Editing a minibinder against a YdhG-like domain-containing protein from Arenibacter

The target is the YdhG-like domain-containing protein from Arenibacter, possibly one domain of a longer chain.

Target sequence: MELAGIQSGLQAILKAHVPPLRIRMHDASVMEFCGAKAALKGEGSAGGYYFASIVPKSKEVRLYFFPMDTHGQEFQRISASLRNCLKGKSCFRFKKWDAKLEKDIKAMVGKGVKLYQKANLI

Starting binder, a 70-residue minibinder: QSEVEKQREKASNKLDDLTRKKRFFASFVDIMSKEKVIEKLREIREMEAEYKRLVEILKEAMRKEGLVNQ

Folding the sequences together gives this model.
């Protein structure tokens, strides 16, 4: 699986949740997702609670996934293959892609969306 | 992979992490507890210090390569 295929797979997974997520930024270096609501301090439609970013690199594709930070206890049981991709608190780094990994990422992302909805961050 | 390329990659990766942490903080600061704000600011300061350190290492690697190529 080439890196472009990993990037496309991640993009498809996140885009399936638009709405209620919103794409805040998309260029060659990043696709970034946030909740639809602006923060209460009047940040306007450019704001919103940060959910995730897909960042292609030369040897991997990164998924910054912020439900891992805001709701970390809810993700203690993610699969070993997915946890092995996690560096630091919120950054998953993918060098390969298969059907099992895709399924595990879909489940993790879906849970993150539900948690943000419950917390009124979308 | 040359030493310059290796150090450039390390610095770039740290900058990406720092940029995302700062955006996360800005996005959530209005609903964070005081304790969480303090924790995140410390994390950001630590990441900034590490980024500066990596940039200095990269500068030294680039200077060594330039001296060799003269």
């Amino acid at each position: 699986m080439e890196l472009a295929g990993i990037q496309s797979g991640l993009q498809a997974i996140l885009k399936a949740h638009v709405p209620p997520l919103r794409i805040r930024m998309h260029d060659a270096s990043v696709m970034e997702f946030c909740g639809a609501k602006a923060a209460l301090k009047g940040e306007g439609s450019a704001g919103g609670y940060y959910f995730a970013s897909i960042v292609p690199k030369s040897k991997e594709v990164r998924l910054y996934f912020f439900p891992m930070d805001t709701h970390g206890q809810e993700f203690q049981r993610i699969s070993a293959s997915l946890r092995n991709c996690l560096k630091g608190k919120s950054c998953f780094r993918f060098k390969k892609w298969d059907a099992k990994l895709e399924k595990d990422i879909k489940a993790m992302v879906g849970k993150g969306v539900k948690l943000y909805q419950k917390a009124n961050l979308i | 992979q040359s030493e310059v390329e290796k150090q450039r990659e390390k610095a770039s990766n740290k900058l990406d992490d720092l940029t995302r942490k700062k955006r996360f903080f800005a996005s959530f600061v209005d609903i964070m507890s005081k304790e969480k704000v303090i924790e995140k600011l410390r994390e950001i300061r630590e990441m900034e210090a590490e980024y500066k350190r990596l940039v200095e290492i990269l500068k030294e690697a680039m200077r060594k390569e330039g001296l060799v190529n003269q």

Every structure and every outcome below is computed by a structure prediction model; no binding has been measured in an assay.

1. The first round makes four edits to the starting binder, all in helix 1: K21E, R23K, S27K and F28H. The predicted effect is strongly negative, and the starting design stays the incumbent. In that design, Lys21 forms a salt bridge with the target's Asp69 and Arg23 forms one with Glu32. Ser27 hydrogen-bonds to the backbone of Gly48 and Tyr50, while Phe28 packs against Tyr49, Tyr50, Thr70, Tyr116 and Leu121. With the edits, the model finds no trustworthy placement for the binder. Glu21 would put a negative charge near the negative Asp69, which may contribute, but the four edits cannot be separated.

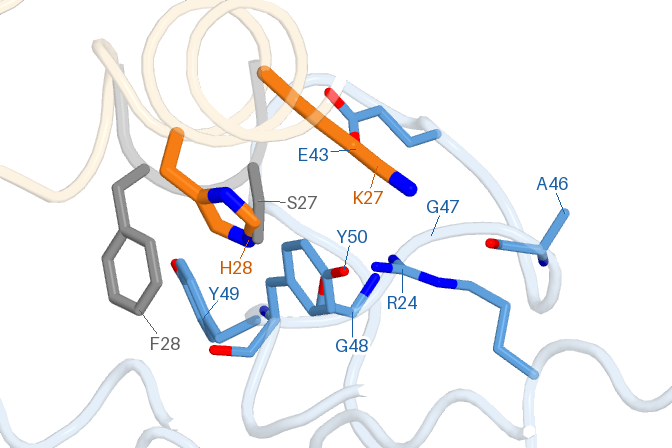
Binder edits F28H and S27K, laid onto the earlier pose near the target's Tyr49 and Tyr50, with old side chains gray, new ones orange and target residues blue. Dashes in these pictures mark polar contacts in a single prediction; only those that persist from model to model count as bonds in the text.

2. Next comes a single edit in helix 1, Q7R. The modelled interaction is essentially unchanged, and the incumbent stays. Gln7 has no lasting contact with the target, and neither does Arg7. The added positive charge probably has nothing close enough to act on.

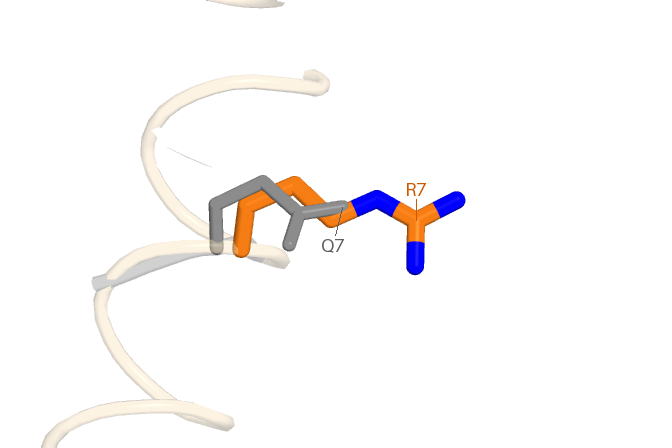
Binder edit Q7R, with no target residue close enough to be drawn.

3. This round combines Q1E at the start of the chain, D16S and R20E in helix 1, and D30G in the loop after it. The predicted effect is close to nil, so the incumbent is kept. Glu1 gains a salt bridge with the target's Lys59. At position 16, a salt bridge with Lys57 becomes a hydrogen bond from serine. Arg20 packs on Tyr50 and Tyr64; Glu20 still packs on Tyr64 and hydrogen-bonds to Tyr50, but sits near the like-charged Glu32. Asp30 loses its hydrogen bond to the backbone of Leu40, while Asp17 adds a backbone hydrogen bond to Tyr64. Gains and losses may roughly cancel.

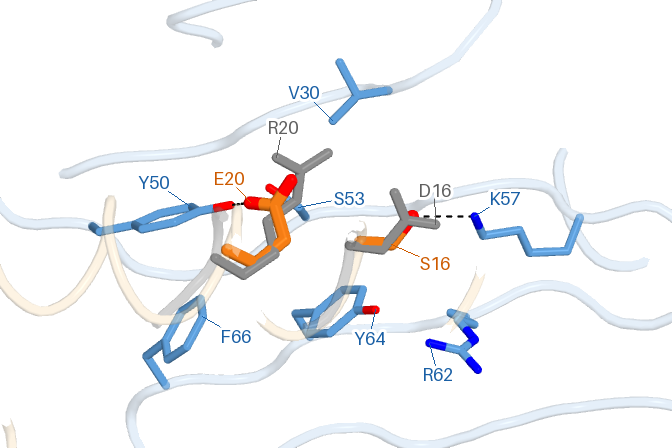
Binder edits R20E and D16S beside the target's Tyr50, Lys57 and Tyr64.

4. Four edits are tried here: S2T near the start of the chain, A11V and N13D in helix 1, and V68E near the far end. The modelled interaction again shows no clear change, and the incumbent remains. Only position 13 meets the target. Asn13 hydrogen-bonds to Arg62 and packs on it; Asp13 keeps the packing and forms salt bridges with Lys57 and Arg62. A negative charge suits these two positive residues, yet the set as a whole brings no predicted gain.

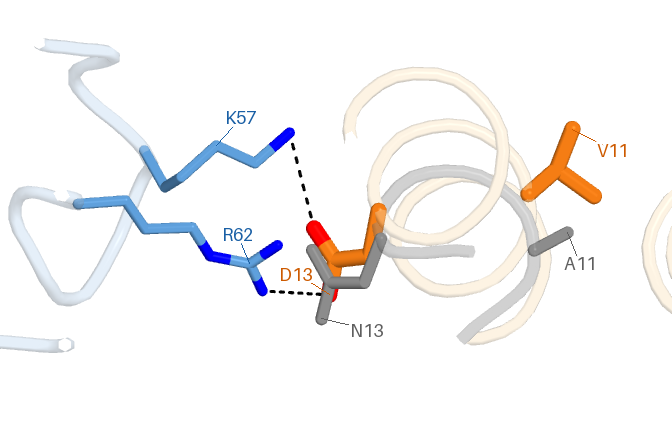
Binder edits N13D and A11V near the target's Lys57 and Arg62.

5. The edits are N13T, R23L and F28L in helix 1, with E43I in helix 2. The modelled interaction gets much weaker, and the incumbent holds. Arg23 had its salt bridge with the target's Glu32, and the binder's Glu43 had one with Lys89. Leucine and isoleucine carry no charge, so neither pairing could survive, which may be part of the cause. Phe28 also gives up its aromatic ring in a pocket lined with tyrosines. The model has no reliable pose to show which loss matters most.

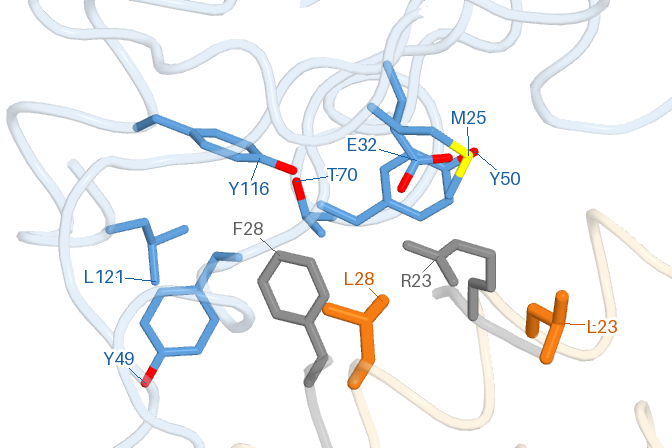
Binder edits F28L and R23L, laid onto the earlier pose by the target's Glu32, Tyr50 and Tyr116.

6. One edit is made in helix 1: D16Q. The predicted effect is strongly negative, and the incumbent is unchanged. Asp16 forms a salt bridge with the target's Lys57, and a neutral glutamine cannot. Lost charge may therefore matter, but it is not the full story: serine is neutral too, and in round 3, alongside other edits, it kept a confident pose.

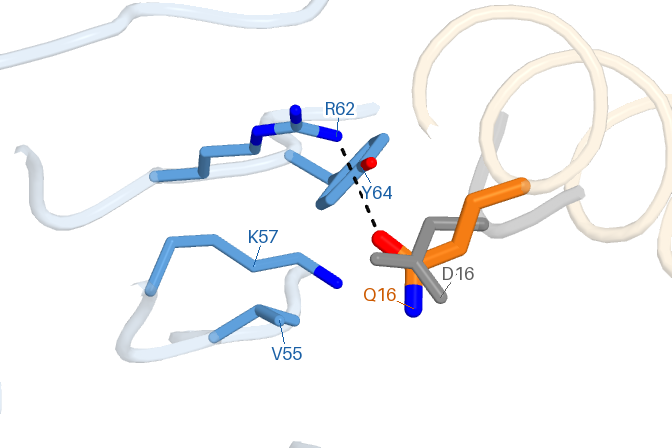
Binder edit D16Q near the target's Lys57, Arg62 and Tyr64.

7. Helix 1 takes E9Q, N13L and D17E, and the following loop takes I31V. The modelled interaction becomes far weaker, so the incumbent stays. Asp17 is a busy residue, with salt bridges to the target's Arg62 and Arg93 and a hydrogen bond to Tyr64. Glutamate keeps the negative charge but is longer, and may not fit the same spot. Asn13 also loses its polar side chain beside Arg62, Ile31 becomes smaller where it packs on Tyr49, and Glu9 had only a marginal contact with Lys59. No single edit can be blamed.

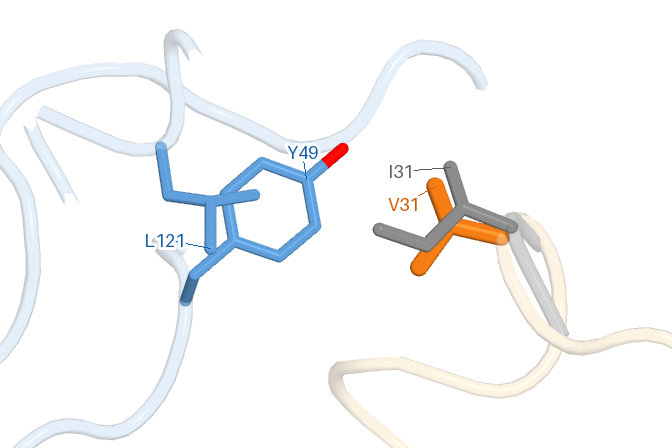
Binder edit I31V, laid onto the earlier pose near the target's Tyr49 and Leu121.

8. Now D17N and R20Y change helix 1, while D30P and I31F change the loop. The predicted effect is strongly negative, and the incumbent is retained. Asn17 has no charge to pair with the target's Arg62 and Arg93, a plausible contributor. The round also replaces Arg20, which packs on Tyr50 and Tyr64, Asp30, which bonds to the backbone of Leu40, and Ile31, which packs on Tyr49. The confident pose is gone, so their shares stay unknown.

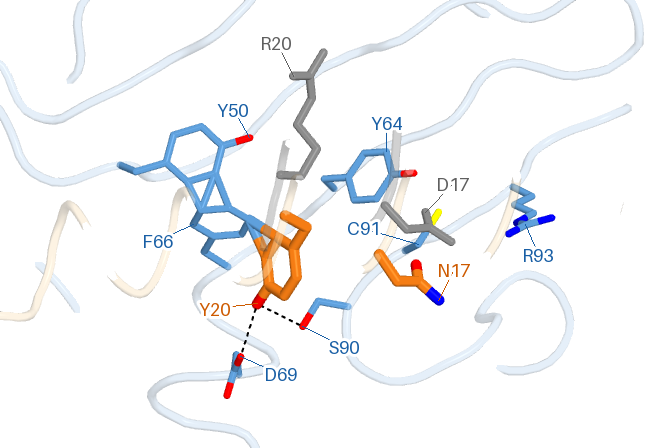
Binder edits R20Y and D17N around the target's Tyr64, Asp69 and Arg93.

9. A single edit, N13G, removes the side chain at position 13 of helix 1. The predicted effect is positive, and this design becomes the incumbent. Asn13 used its side chain to bond to and pack on the target's Arg62; Gly13 hydrogen-bonds to Arg62 through its backbone instead. Asp17 gains a backbone hydrogen bond to Tyr64, and Phe24 now packs on Tyr50 too. In exchange, Ser27 loses its bond to the Gly48 backbone and Phe28 its packing on Leu121. With no side chain in the way, the helix may settle more closely against the target here.

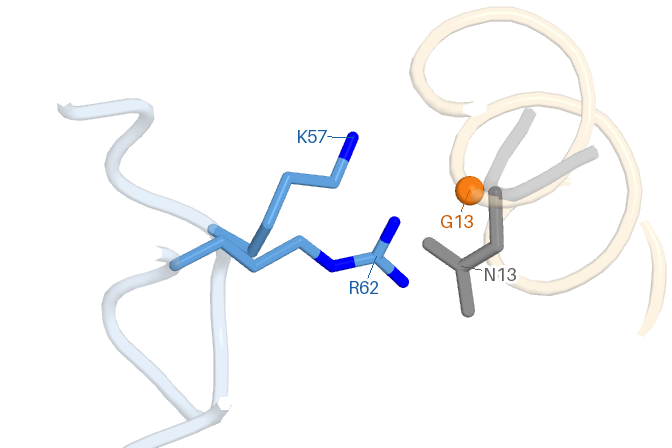
Binder edit N13G beside the target's Lys57 and Arg62.

10. On the new incumbent, D16S is tried alone. The modelled interaction gets much weaker, and the incumbent stands. The edit gives up the salt bridge between Asp16 and the target's Lys57. Lost charge could again be involved, but the same serine was tolerated in round 3 with three companion edits. The contacts do not explain the difference.

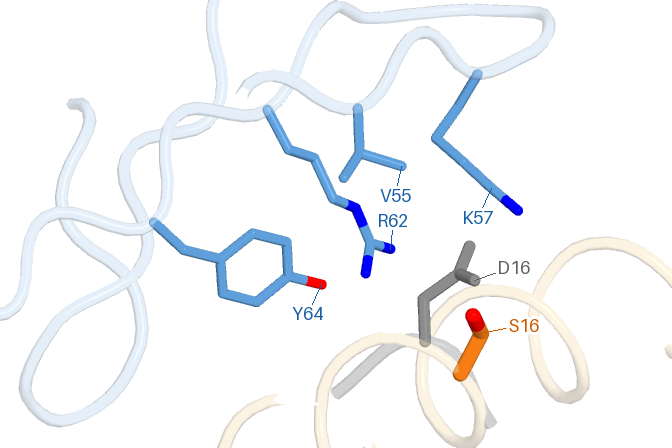
Binder edit D16S, laid onto the earlier pose near the target's Lys57 and Arg62.

11. This round makes F24D, F28W and V29A in helix 1 and I31W in the loop. The predicted effect is strongly negative, leaving the incumbent in place. Phe24 packs on the target's Tyr50, Phe66, Asp69 and Thr70. Aspartate would swap that greasy ring for a negative charge near Asp69, a likely problem. Phe28 and Ile31 also pack on the target, and both become bulkier, whereas Val29 has no steady contact. The separate effects cannot be told apart.

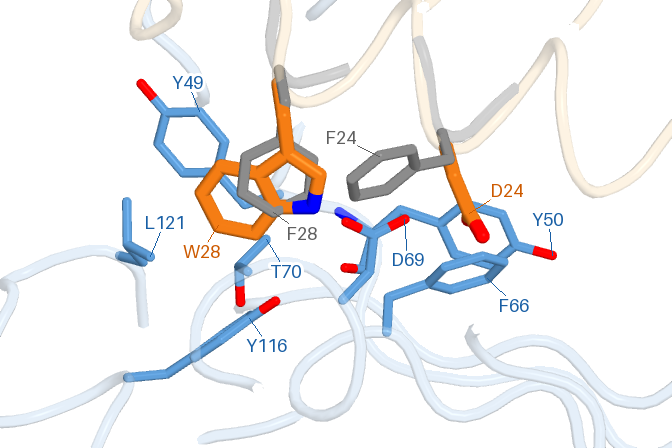
Binder edits F28W and F24D, laid onto the earlier pose among the target's Tyr50, Phe66, Asp69 and Tyr116.

12. The edits are D16N, K21E and V29P in helix 1, plus I31L in the loop. The modelled interaction collapses to far weaker, and the incumbent is kept. Asn16 cannot form the salt bridge with the target's Lys57, and Glu21 again faces Asp69 with a like charge. Proline also tends to disrupt helices, so Pro29 may disturb the binder itself. Ile31, which packs on Tyr49, changes only in shape. Any of these could contribute.

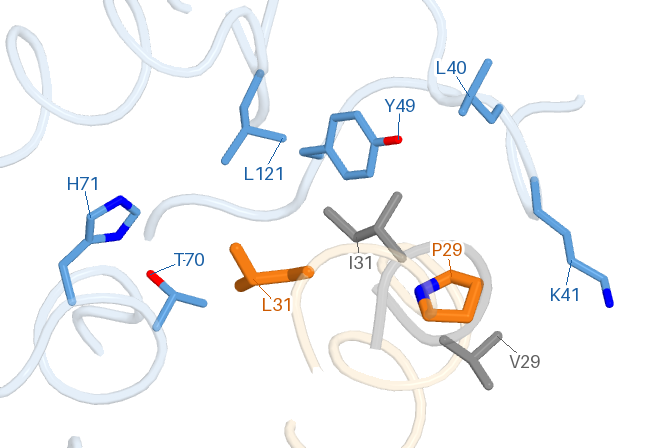
Binder edits I31L and V29P, laid onto the earlier pose near the target's Tyr49 and Leu121.

13. A single edit moves to helix 2: K36F. The predicted effect is strongly negative, and the incumbent remains. Lys36 has no steady contact with the target in the incumbent, so the contacts do not explain the drop. Lysine's positive charge may still help near the target's Asp69, though this remains a guess.

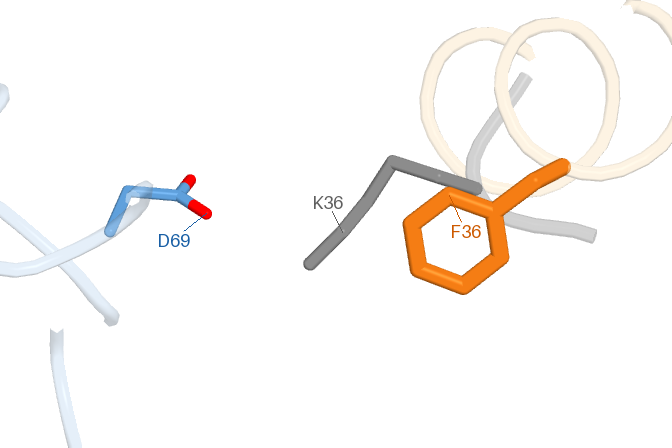
Binder edit K36F, laid onto the earlier pose near the target's Asp69.

14. In the loop between the helices, D30G is tested alone. The modelled interaction stays about level, and the incumbent is not replaced. Asp30 hydrogen-bonds to the backbone of the target's Lys41 and packs on it; Gly30 only grazes Leu40 and Lys41. Elsewhere, Arg20 gains a salt bridge with Glu32, Ser27 regains its bond to the Gly48 backbone, and Phe28 again packs on Leu121. These gains may offset the lost loop contacts.

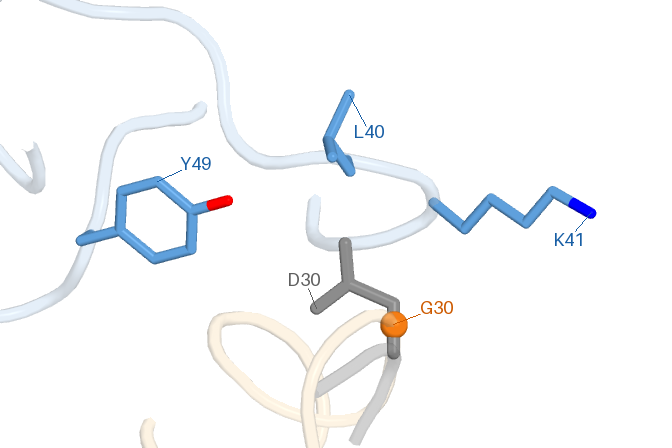
Binder edit D30G near the target's Leu40, Lys41 and Tyr49.

15. Four edits go in together: D16S, R20Q and K21L in helix 1, and D30G in the loop. The predicted effect is positive, and this design takes over as the incumbent. Ser16 hydrogen-bonds to the target's Lys57 in place of a salt bridge. Gln20 keeps the packing on Tyr64 and adds hydrogen bonds to Tyr50 and Ser53, a good match for a polar side chain. Leu21 drops the salt bridge with Asp69 and only brushes Phe66. Gly30 has no steady contact, while Phe28 packs on Leu121 again. D16S alone was costly in round 10 and D30G alone was neutral, so the benefit depends on the combination or on the edits at 20 and 21.

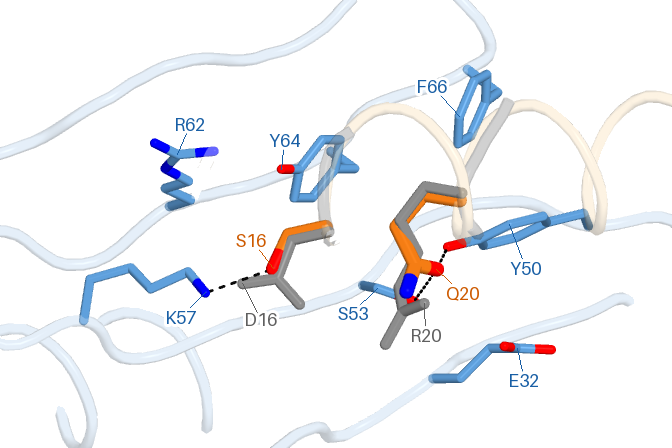
Binder edits R20Q and D16S beside the target's Tyr50, Ser53, Lys57 and Tyr64.

16. The next edit, L21F, enlarges the side chain at position 21 of helix 1. The modelled interaction is practically unchanged, and the incumbent stays. Phe21 touches the target's Phe66 and Asp69 only lightly, little more than Leu21 does. The binder's Lys36 loses a salt bridge with Asp69. The extra ring seems to find too little surface to pay its way.

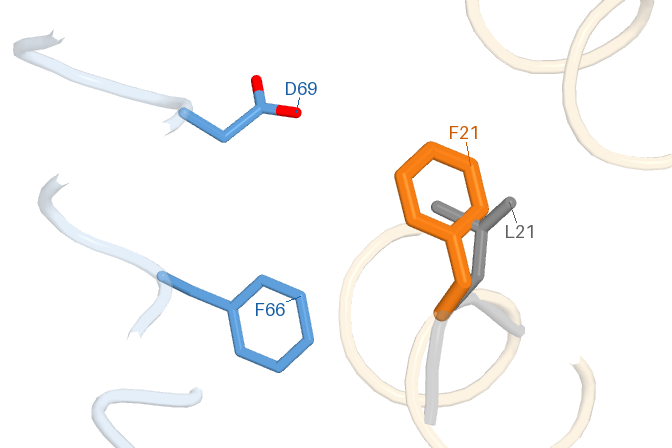
Binder edit L21F near the target's Phe66 and Asp69.

17. Here A26L adds bulk in helix 1. The predicted effect is negligible, and the incumbent is kept. Neither Ala26 nor Leu26 has a steady contact with the target, so the larger greasy side chain probably has nothing there to pack on.

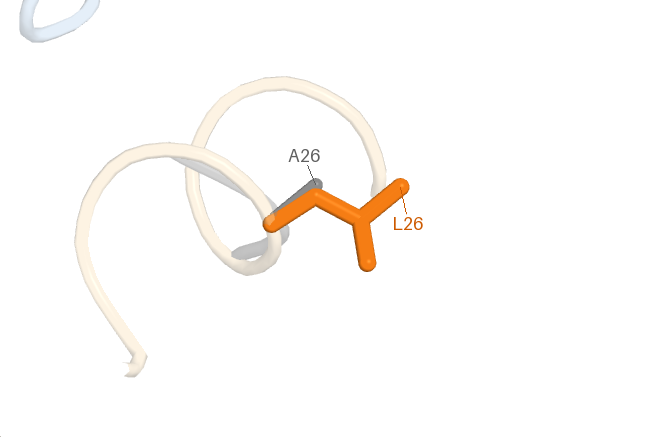
Binder edit A26L, with no target residue close enough to be drawn.

The best design overall is the one from round 15. It carries N13G, D16S, R20Q, K21L and D30G, and its modelled interaction is far stronger than that of the starting design.

Final binder sequence: QSEVEKQREKASGKLSDLTQLKRFFASFVGIMSKEKVIEKLREIREMEAEYKRLVEILKEAMRKEGLVNQ

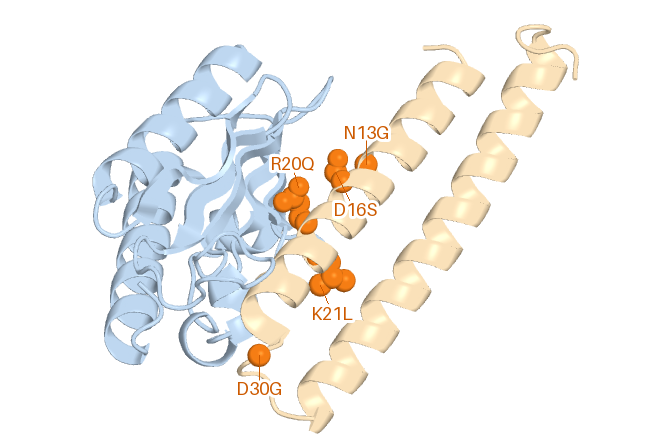
The whole final complex, with the target pale blue, the binder pale orange and the side chains that differ from the start shown as orange spheres.

What this target wants from a binder

The predictions favor a first helix that combines aromatic packing with well-placed polar and charged groups. Phe24 and Phe28 supply the packing, against the target's Tyr49, Tyr50, Phe66, Thr70, Tyr116 and Leu121. Every replacement tried at either position sat in a set that failed, so keeping both is the cautious choice, not a proven need. The same holds for Ile31 on Tyr49.

Asp17 answers the target's Arg62 and Arg93, and Arg23 answers Glu32. Substitutes there also appeared only in failing sets, even those that kept the charge. In helix 2, Glu39 and Glu43 pair with Lys89, while Lys36 and Lys40 pair with Asp69. Phenylalanine at 36 was costly on its own.

Position 13 favors glycine, whose backbone bonds to Arg62; aspartate was tolerated in a set. Position 20 suits a polar side chain that can reach Tyr50 and Ser53 while packing on Tyr64, and glutamine appears in the best design. Position 21 accepts leucine or phenylalanine, but glutamate, near Asp69, was in two failing sets.

Position 16 needs the most care. It faces Lys57, and glutamine or serine alone was costly, yet serine held up in two sets that also changed positions 20 and 30. It is safer to change it with those partners than by itself. Glycine at 30 is acceptable, while positions 7 and 26 offer little to gain.

Above all, the predictions advise against placing negative charge near Asp69, stripping charge from the residues that face the target's arginines, and adding bulk where there is no surface to meet it.